# Mutating a nanobody against a putative XRE-type DNA-binding protein

The target was a putative XRE-type DNA-binding protein from Actinomycetes, or possibly one domain of it. Its binding site combined a surface of β-strands with a neighbouring helical face that carried both acidic and hydrophobic side chains.

Target sequence: MTVFRATAARDGRFWSVTIHDLPENTAGFTQGRNWTEAEEMTRDAIAGLLDIPADSFDVLLTPEDEEAARAIAAAQQAREEAERAEAAKQRSLQEAALVLTGRGFTVRDAGRALGVSYQRISQLTRGSDQRAGEAA

Starting nanobody: QVQLVETGGGLVQAGGSLRLSCATSGFTFRYFILGWYRQAPGKERELVASIDGRGSTDYADSVKGRFTISRDNAKNTISLEMNSLKPDDTAVYYCNIAGKVKGIESNWGQGTQVTVSS

Backbone model:
Amino acid sequence: MTVFRATAARDGRFWSVTIHDLPENTAGFTQGRNWTEAEEMTRDAIAGLLDIPADSFDVLLTPEDEEAARAIAAAQQAREEAERAEAAKQRSLQEAALVLTGRGFTVRDAGRALGVSYQRISQLTRGSDQRAGEAA
Amino acid sequence: QVQLVETGGGLVQAGGSLRLSCATSGFTFRYFILGWYRQAPGKERELVASIDGRGSTDYADSVKGRFTISRDNAKNTISLEMNSLKPDDTAVYYCNIAGKVKGIESNWGQGTQVTVSS
Repeated sequence: MTVFRATAARDGRFWSVTIHDLPENTAGFTQGRNWTEAEEMTRDAIAGLLDIPADSFDVLLTPEDEEAARAIAAAQQAREEAERAEAAKQRSLQEAALVLTGRGFTVRDAGRALGVSYQRISQLTRGSDQRAGEAA
Repeated sequence: QVQLVETGGGLVQAGGSLRLSCATSGFTFRYFILGWYRQAPGKERELVASIDGRGSTDYADSVKGRFTISRDNAKNTISLEMNSLKPDDTAVYYCNIAGKVKGIESNWGQGTQVTVSS
């Protein structure tokens, strides 16, 4: 999906937006009273300038202020890293919960060993218990 | 060339109503926030109402509930319906692109005088 970059500068009570990544000889400018409106107006302007559906592309809006832009980028990167780490943690916990209960740990013992509640172990192993009939 | 021409001002009794109109040209009307400003003698110009291309409006507290801004994208106009007018609403009223937008130069027009007598 095509991504259009836009930069916003604060000008009094408004965000003044410059739209990038447009075709040659196409200048895009818009504004918003707040960040959400600036994004919406940018999307509408791109759709109108290029005559394409407003939902056929993404908009990446960043501030012109370089310190603010770097702070936003760093926060976004940290969020993405945390999301990946959380997904990996959940996979590892489920795998470990299945291994431990399959080797005779009770849900309480597995919870203690993995540092989570026994209710969480029960959630992570639910489908396996129904199939086996004998707890592992 | 951005051009903005205000009309519809006049003298009205307190409690009365007026409808202002603003004809615009020289820019792609729907991509910008348009506003009505007013300037009373000895005071700074203040934004009293604004409207974006989707029709979302905002009002100064002093006029909220009494003034209504609207836009007609087919005619490239905005309007200000002013009801329950007070002497404190006396001012020259101007329309413009709200705020400043990089790459767009818009100058103030002559405005239209609204005078509300008690």

Residues are numbered sequentially along each chain, without an antibody numbering scheme. All structures and binding outcomes were computer predictions, and none was measured. Each step mutated the baseline, the best design up to that point, and was compared with it.

In the starting model, the nanobody's CDR1 lay against target residues Phe29 to Arg33 and reached Ala45 and Leu49 on the helix. CDR2 faced the target's Arg33, Glu37, Glu40 and Asp44, while CDR3 met its Asp11, Phe14, Ser16, Phe29, Gln31 and Glu64.

## Step 1: R30T/I33Q/D52A/V101N

R30T/I33Q/D52A/V101N was predicted to bind far worse, and the variant could not be placed reliably. Binder Ile33 had packed on target Phe14 and Gln31, Val101 on Gln31, and Asp52 had formed a salt bridge with target Arg33. Making two hydrophobic contacts polar while removing a charge pair may have been too costly.

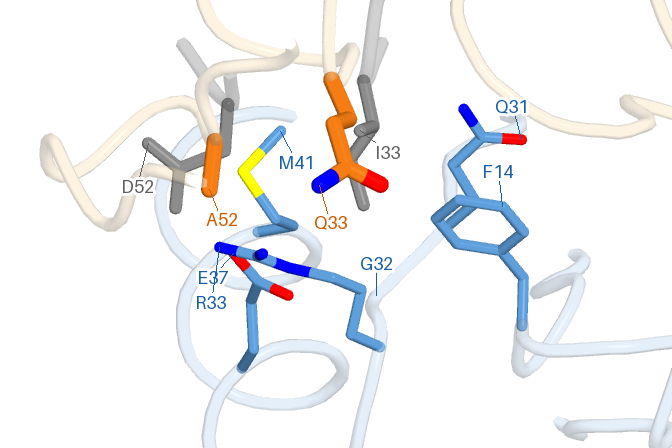
I33Q and D52A near target Phe14, Gln31, Arg33 and Glu37, with old side chains in gray, new ones in orange and target residues in blue. Throughout, dashed lines are the polar contacts of just the one model drawn; the description keeps to bonds found in a majority of the models.

## Step 2: K102D/G103I

The CDR3 pair K102D/G103I was predicted to bind worse. Lys102 had made a backbone hydrogen bond to target Ser16, rested on Phe29 and paired with Glu64, whereas aspartate held no lasting contact. Ile103 gained packing on target Thr18 and Phe29, apparently too little to offset the charge reversal near Glu64.

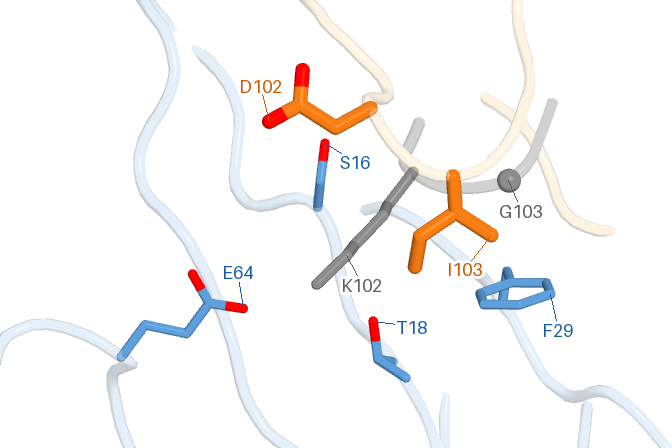
K102D and G103I beside target Ser16, Thr18, Phe29 and Glu64.

## Step 3: Y31L/D52R/G53A/I97V

With Y31L/D52R/G53A/I97V, predicted binding was much worse and no dependable pose emerged. Binder Tyr31 had covered target Ala45 and Leu49, while Gly53 and Ile97 had only grazed the surface. Losing the ring, or placing an arginine where Asp52 had paired with target Arg33, could each have contributed.

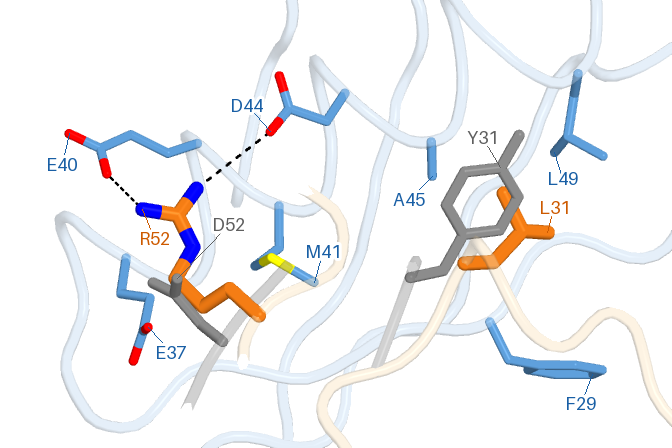
Y31L and D52R with target Glu37, Met41, Ala45 and Leu49.

## Step 4: R54L/G99Y

R54L/G99Y was also predicted to bind far worse, with no clear binding position. In CDR2, leucine could not reproduce the salt bridges from Arg54 to target Glu40 and Asp44. In CDR3, tyrosine added considerable bulk where glycine had sat near target Asp11 and Phe14.

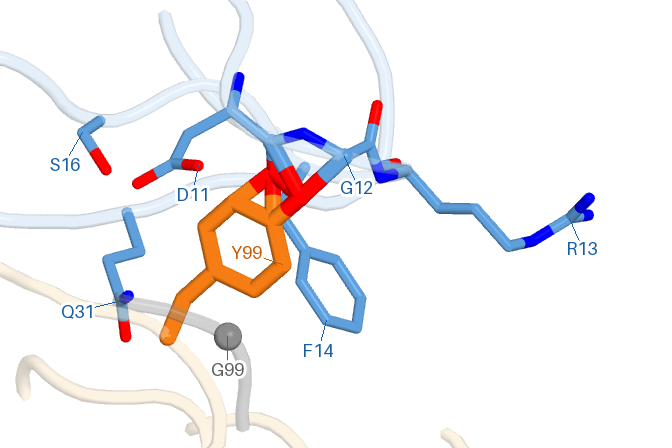
G99Y beside target Asp11, Phe14, Ser16 and Gln31.

## Step 5: I33S/A98P

I33S/A98P left predicted binding about the same, and the baseline stayed. Binder Ser33 gave up packing on target Phe14, Gly32 and Arg33 but kept its backbone hydrogen bond to Gln31. Pro98, like alanine, lay on Phe14 and bonded to Gln31 through its backbone. The preserved main-chain bonds may explain the tolerance.

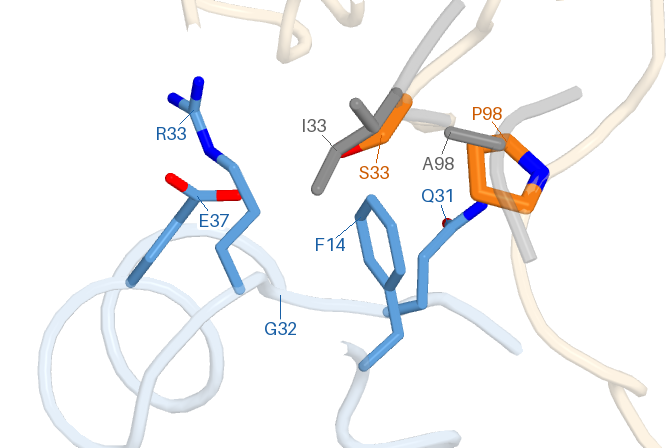
I33S and A98P against target Phe14, Gln31, Gly32 and Arg33.

## Step 6: D52N/G99R

The model predicted worse binding for D52N/G99R. Binder Asn52 lost the salt bridge to target Arg33 but hydrogen-bonded to Glu37 and packed on Met41. Arg99 gained a salt bridge to target Asp11 and a backbone bond to Gln31. Its neighbours Ala98 and Lys100, however, lost their backbone bonds to those residues, and Ser56 lost a hydrogen bond to target Arg33. The larger side chain may have disturbed CDR3.

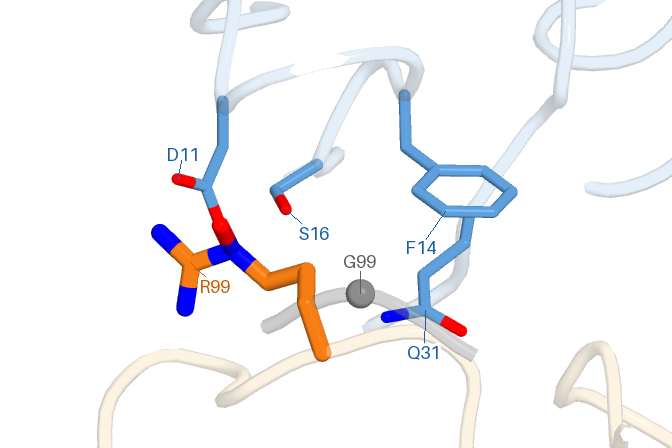
G99R among target Asp11, Phe14, Ser16 and Gln31.

## Step 7: F32M/D52N

F32M/D52N was predicted to bind better and became the baseline. Binder Asp52 had sat close to the like charge of target Glu37; neutral Asn52 hydrogen-bonded to it and packed on Met41. Relief of that repulsion plausibly outweighed the lost salt bridge to target Arg33.

Met32 only brushed target Phe29 and Thr30, where phenylalanine had packed. Binder Tyr31 and Arg54 gained packing on the helix, while Ile33 lost contact with Phe14. Neither mutation was tested alone, although the contrast with step 6 cast suspicion on G99R.

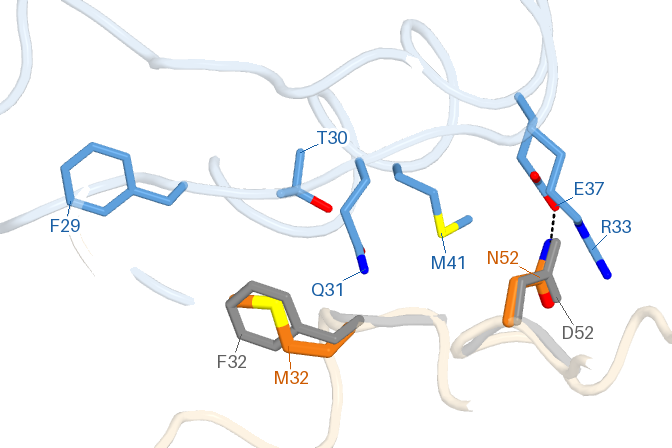
F32M and D52N near target Phe29, Thr30, Arg33, Glu37 and Met41.

## Step 8: I33R/S50R/N52D/V101L

Predicted binding was far worse for I33R/S50R/N52D/V101L, which had no trustworthy pose. Binder Ile33 had packed on target Gln31 and Gly32, Ser50 had hydrogen-bonded to target Arg33, and Val101 had rested on Phe29 and Gln31. Two bulky positive side chains near the target's arginine, and the return of an acid beside Glu37, were plausible liabilities.

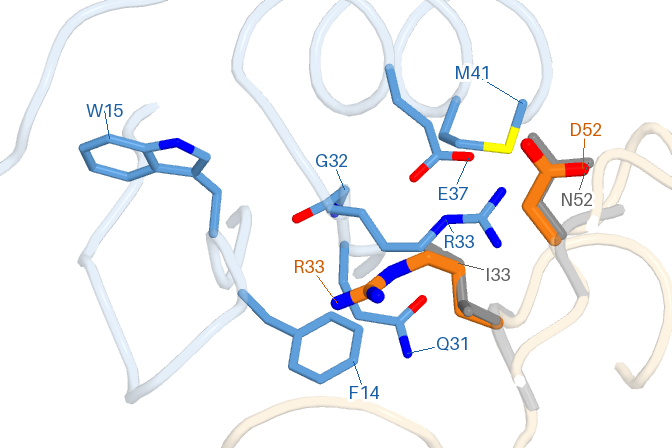
I33R and N52D, laid onto the baseline pose, with target Phe14, Gln31, Arg33 and Glu37.

## Step 9: M32Y/I33P

The CDR1 mutations M32Y/I33P were predicted to bind much worse, and the model could not settle on a complex. Tyrosine replaced a lightly engaged methionine. Proline, which lacks an amide hydrogen and restricts the main chain, may have disrupted the backbone bond between binder position 33 and target Gln31.

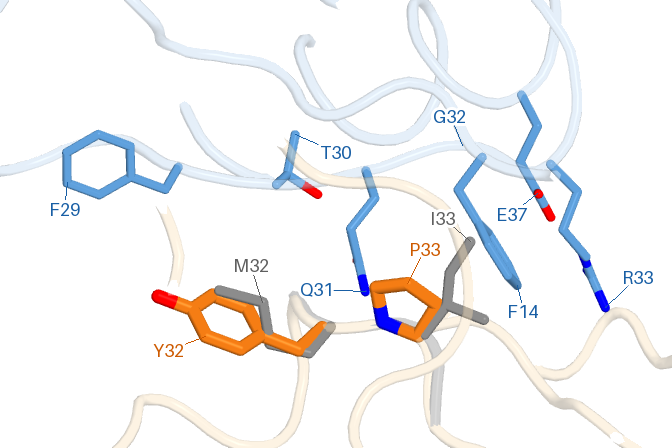
M32Y and I33P, laid onto the baseline pose, beside target Phe29, Thr30, Gln31 and Gly32.

## Step 10: T28I/Y31F/K102R/E105P

T28I/Y31F/K102R/E105P was predicted to bind better, and all four mutations were carried into the new baseline. Binder Phe31 kept the backbone bond to target Thr30 and the packing on Ala45 and Leu49, though not that on Asp44 and Gly48. Ile28 newly grazed Leu49, and Ile33 regained Phe14. Arg102 reproduced the lysine's contacts, while position 105 stayed clear of the target.

A more hydrophobic surface near Leu49 or a stiffer CDR3 may have helped, but these modest contact changes did not identify a cause.

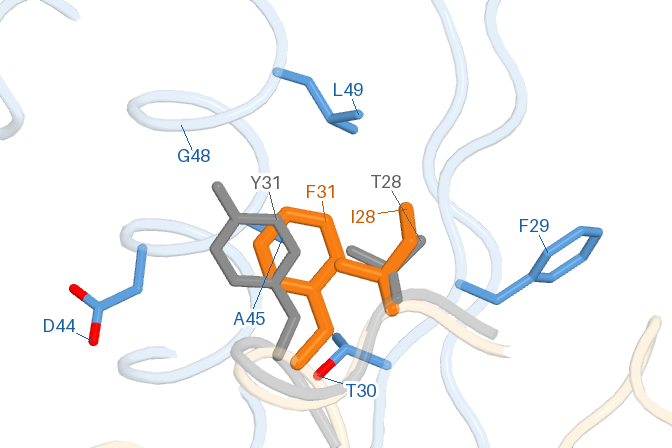
T28I and Y31F facing target Thr30, Ala45, Gly48 and Leu49.

## Step 11: D58T/A98R

D58T/A98R was predicted to bind far worse and yielded no reliable complex. Binder Asp58 had lain against target Arg33, and Ala98 against Phe14 with a backbone bond to Gln31. Arginine may have been too long for a position that had accepted compact proline, and threonine removed a complementary charge.

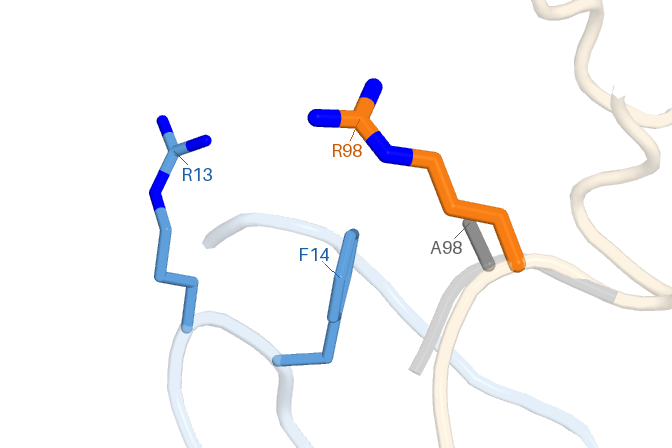
A98R beside target Arg13 and Phe14.

## Step 12: I33Q/K100S

For I33Q/K100S, the prediction was much worse binding. Binder Gln33 still met target Phe14 and Gln31 and added a hydrogen bond to Glu37, but no longer packed on Gly32 or Arg33. Ser100 replaced the lysine's packing and backbone bond at target Asp11 with a side-chain hydrogen bond.

In CDR2, Asp58 gained a salt bridge to target Arg33, while Ser56 lost its backbone bond there and Asn52 its packing on Glu37. Since Ser33 had been tolerated, lost packing at position 33 alone was an unlikely explanation.

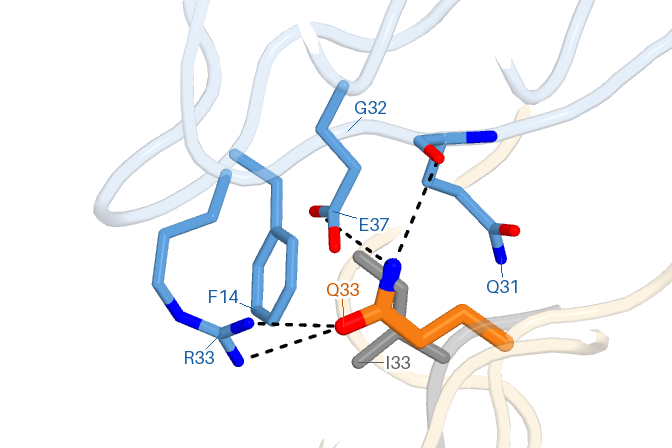
I33Q among target Phe14, Gln31, Gly32, Arg33 and Glu37.

## Step 13: I33Q/G103L

I33Q/G103L was likewise predicted to bind far worse, without a credible pose. Leucine added bulk where binder Gly103 had skimmed target Phe29. Every variant carrying Gln33 had now fared very poorly, suggesting that a long polar side chain did not suit the space by target Phe14 and Gln31, although other mutations always accompanied it.

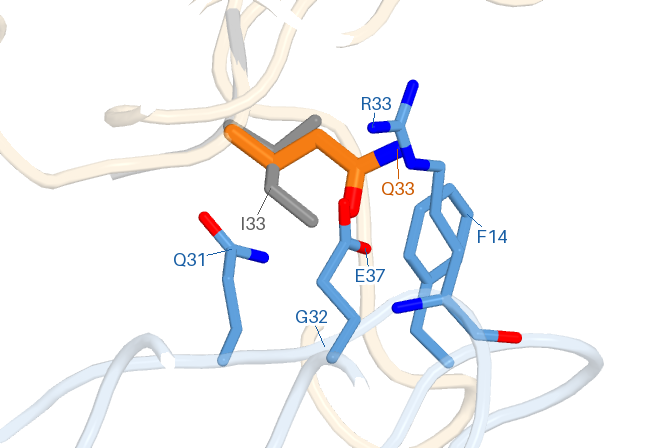
I33Q, laid onto the baseline pose, near target Phe14, Gln31 and Arg33.

## Step 14: I28P/R30S/N52S/K100G

Worse binding was predicted for I28P/R30S/N52S/K100G. Binder Ser52, shorter than asparagine, lost the hydrogen bond to target Glu37 and only skimmed Met41. Gly100 left target Asp11 and bonded through its backbone to Ser16 instead. Pro28 lost the light contact with Leu49, and position 30 remained peripheral. The losses at Glu37 and Asp11 were the likeliest causes.

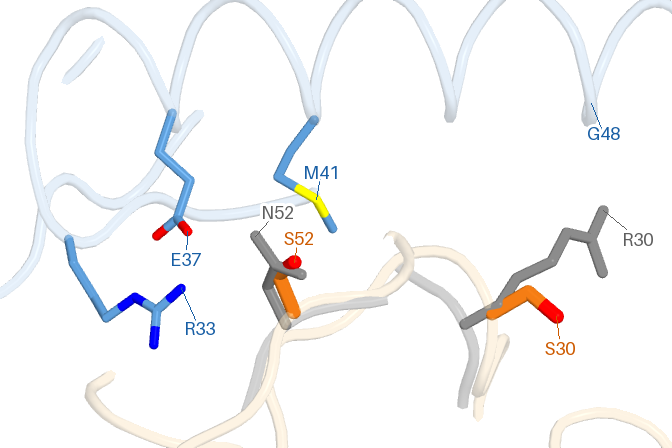
R30S and N52S near target Arg33, Glu37, Met41 and Gly48.

## Step 15: I51M/N52Y/G99V/V101H

I51M/N52Y/G99V/V101H was predicted to bind far worse. CDR3 gained contacts: Val99 packed on target Phe14 and Gln31, and His101 hydrogen-bonded to the backbone of Val17 and Thr30. However, binder Tyr52 left Glu37 and Met41 for Phe14 and Arg33, Met51 made no stable contact, and framework Leu47 lost Phe14. The gains apparently did not compensate for this rearrangement around CDR2.

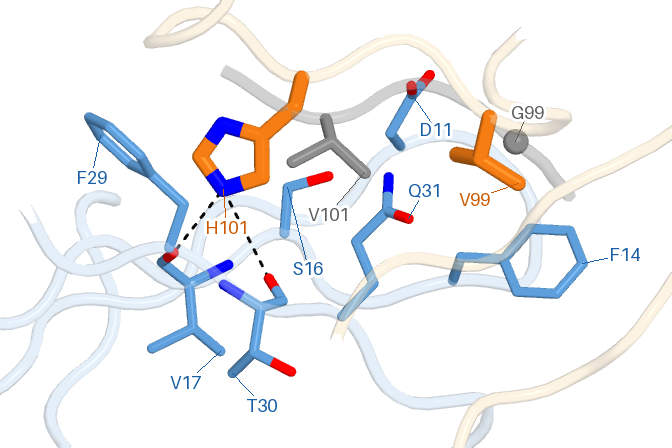
G99V and V101H against target Phe14, Ser16, Val17, Phe29, Thr30 and Gln31.

## Step 16: R54I/D58A

The CDR2 pair R54I/D58A gave much worse predicted binding. Binder Ile54 merely packed on target Asp44, losing the salt bridges to Glu40 and Asp44 and the contact with Met41. Ala58 still touched target Arg33, though without a complementary charge. A hydrophobic side chain facing two carboxylates was probably the larger penalty.

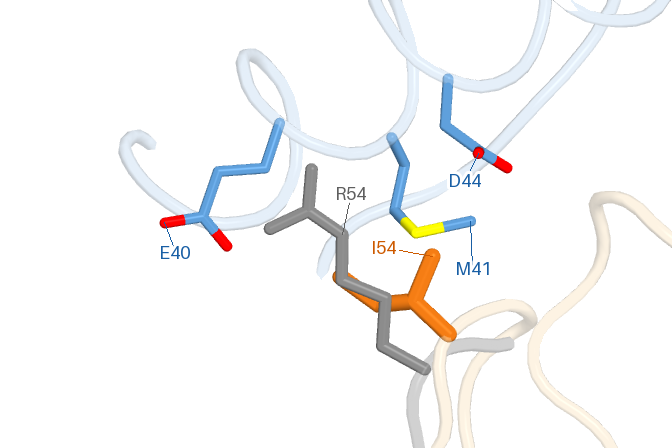
R54I facing target Glu40, Met41 and Asp44.

## Step 17: R54K/V101F

R54K/V101F was predicted to bind far worse. Binder Lys54 kept the salt bridge to target Glu40 but only packed against Asp44, suggesting that arginine's broader guanidinium group spanned the acids better. Phe101 kept target Phe29 but lost Gln31, and neighbouring Arg102 lost its backbone bond to Ser16. Either mutation could have been responsible.

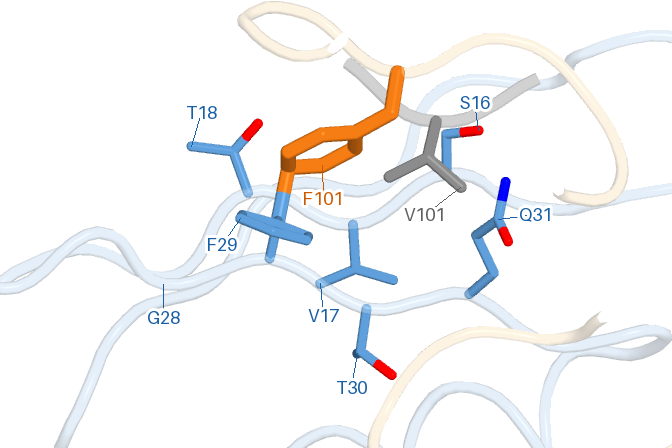
V101F beside target Ser16, Phe29 and Gln31.

## Step 18: I28F/I51L/S56P/R102N

With I28F/I51L/S56P/R102N, the model predicted much worse binding. Binder Asn102 lost the links to target Ser16 and Glu64 and only grazed Phe29. Pro56 lost the backbone bond to target Arg33, and Ser50 also lost a hydrogen bond there. Phe28 and Leu51 made no lasting contact. New packing by binder Phe27 on target Gly48 and Leu49 seemingly could not offset the losses in CDR2 and CDR3.

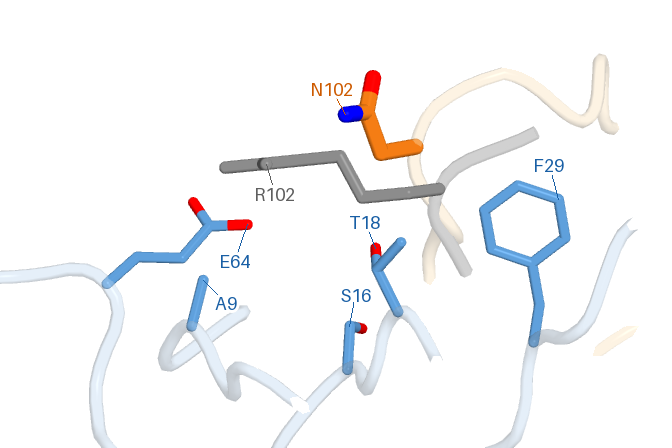
R102N near target Ser16, Phe29 and Glu64.

## The final design and the target's preferences

The best design was that of step 10, carrying T28I/Y31F/F32M/D52N/K102R/E105P. It was predicted to bind far better than the starting nanobody, with moderate confidence in the modelled interface.

Final nanobody: QVQLVETGGGLVQAGGSLRLSCATSGFIFRFMILGWYRQAPGKERELVASINGRGSTDYADSVKGRFTISRDNAKNTISLEMNSLKPDDTAVYYCNIAGKVRGIPSNWGQGTQVTVSS

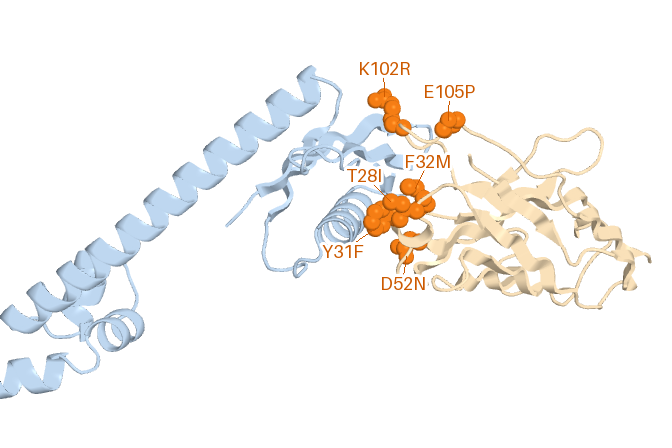
The final complex, with the target in pale blue, the binder in pale orange and side chains differing from the start as orange spheres.

Because mutations always came in groups, the preferences at individual positions remained inferences. Along the target's helix, the predictions favored an aromatic ring at binder position 31 over Ala45 and Leu49, a neutral asparagine at 52 beside Glu37 and Met41, and an arginine at 54 spanning Glu40 and Asp44. Target Arg33 was held by binder Ser50, Ser56 and Asp58.

On the strands, the predictions favored compact residues that preserved backbone bonds to target Gln31: isoleucine at binder position 33 and alanine at 98, with serine and proline tolerated there as a pair. These packed, with framework Leu47, around target Phe14. The best design also kept glycine at 99 and 103, lysine at 100 against target Asp11, valine at 101 on Phe29 and Gln31, and a long basic side chain at 102 reaching Glu64.

The predictions argued against glutamine, arginine or proline at binder position 33, bulk at 52, 98, 99 or 101, replacement of Arg54, and loss of the positive charge at 100 or 102. They favored keeping the existing backbone bonds and well-matched charge pairs over adding new contacts at their expense.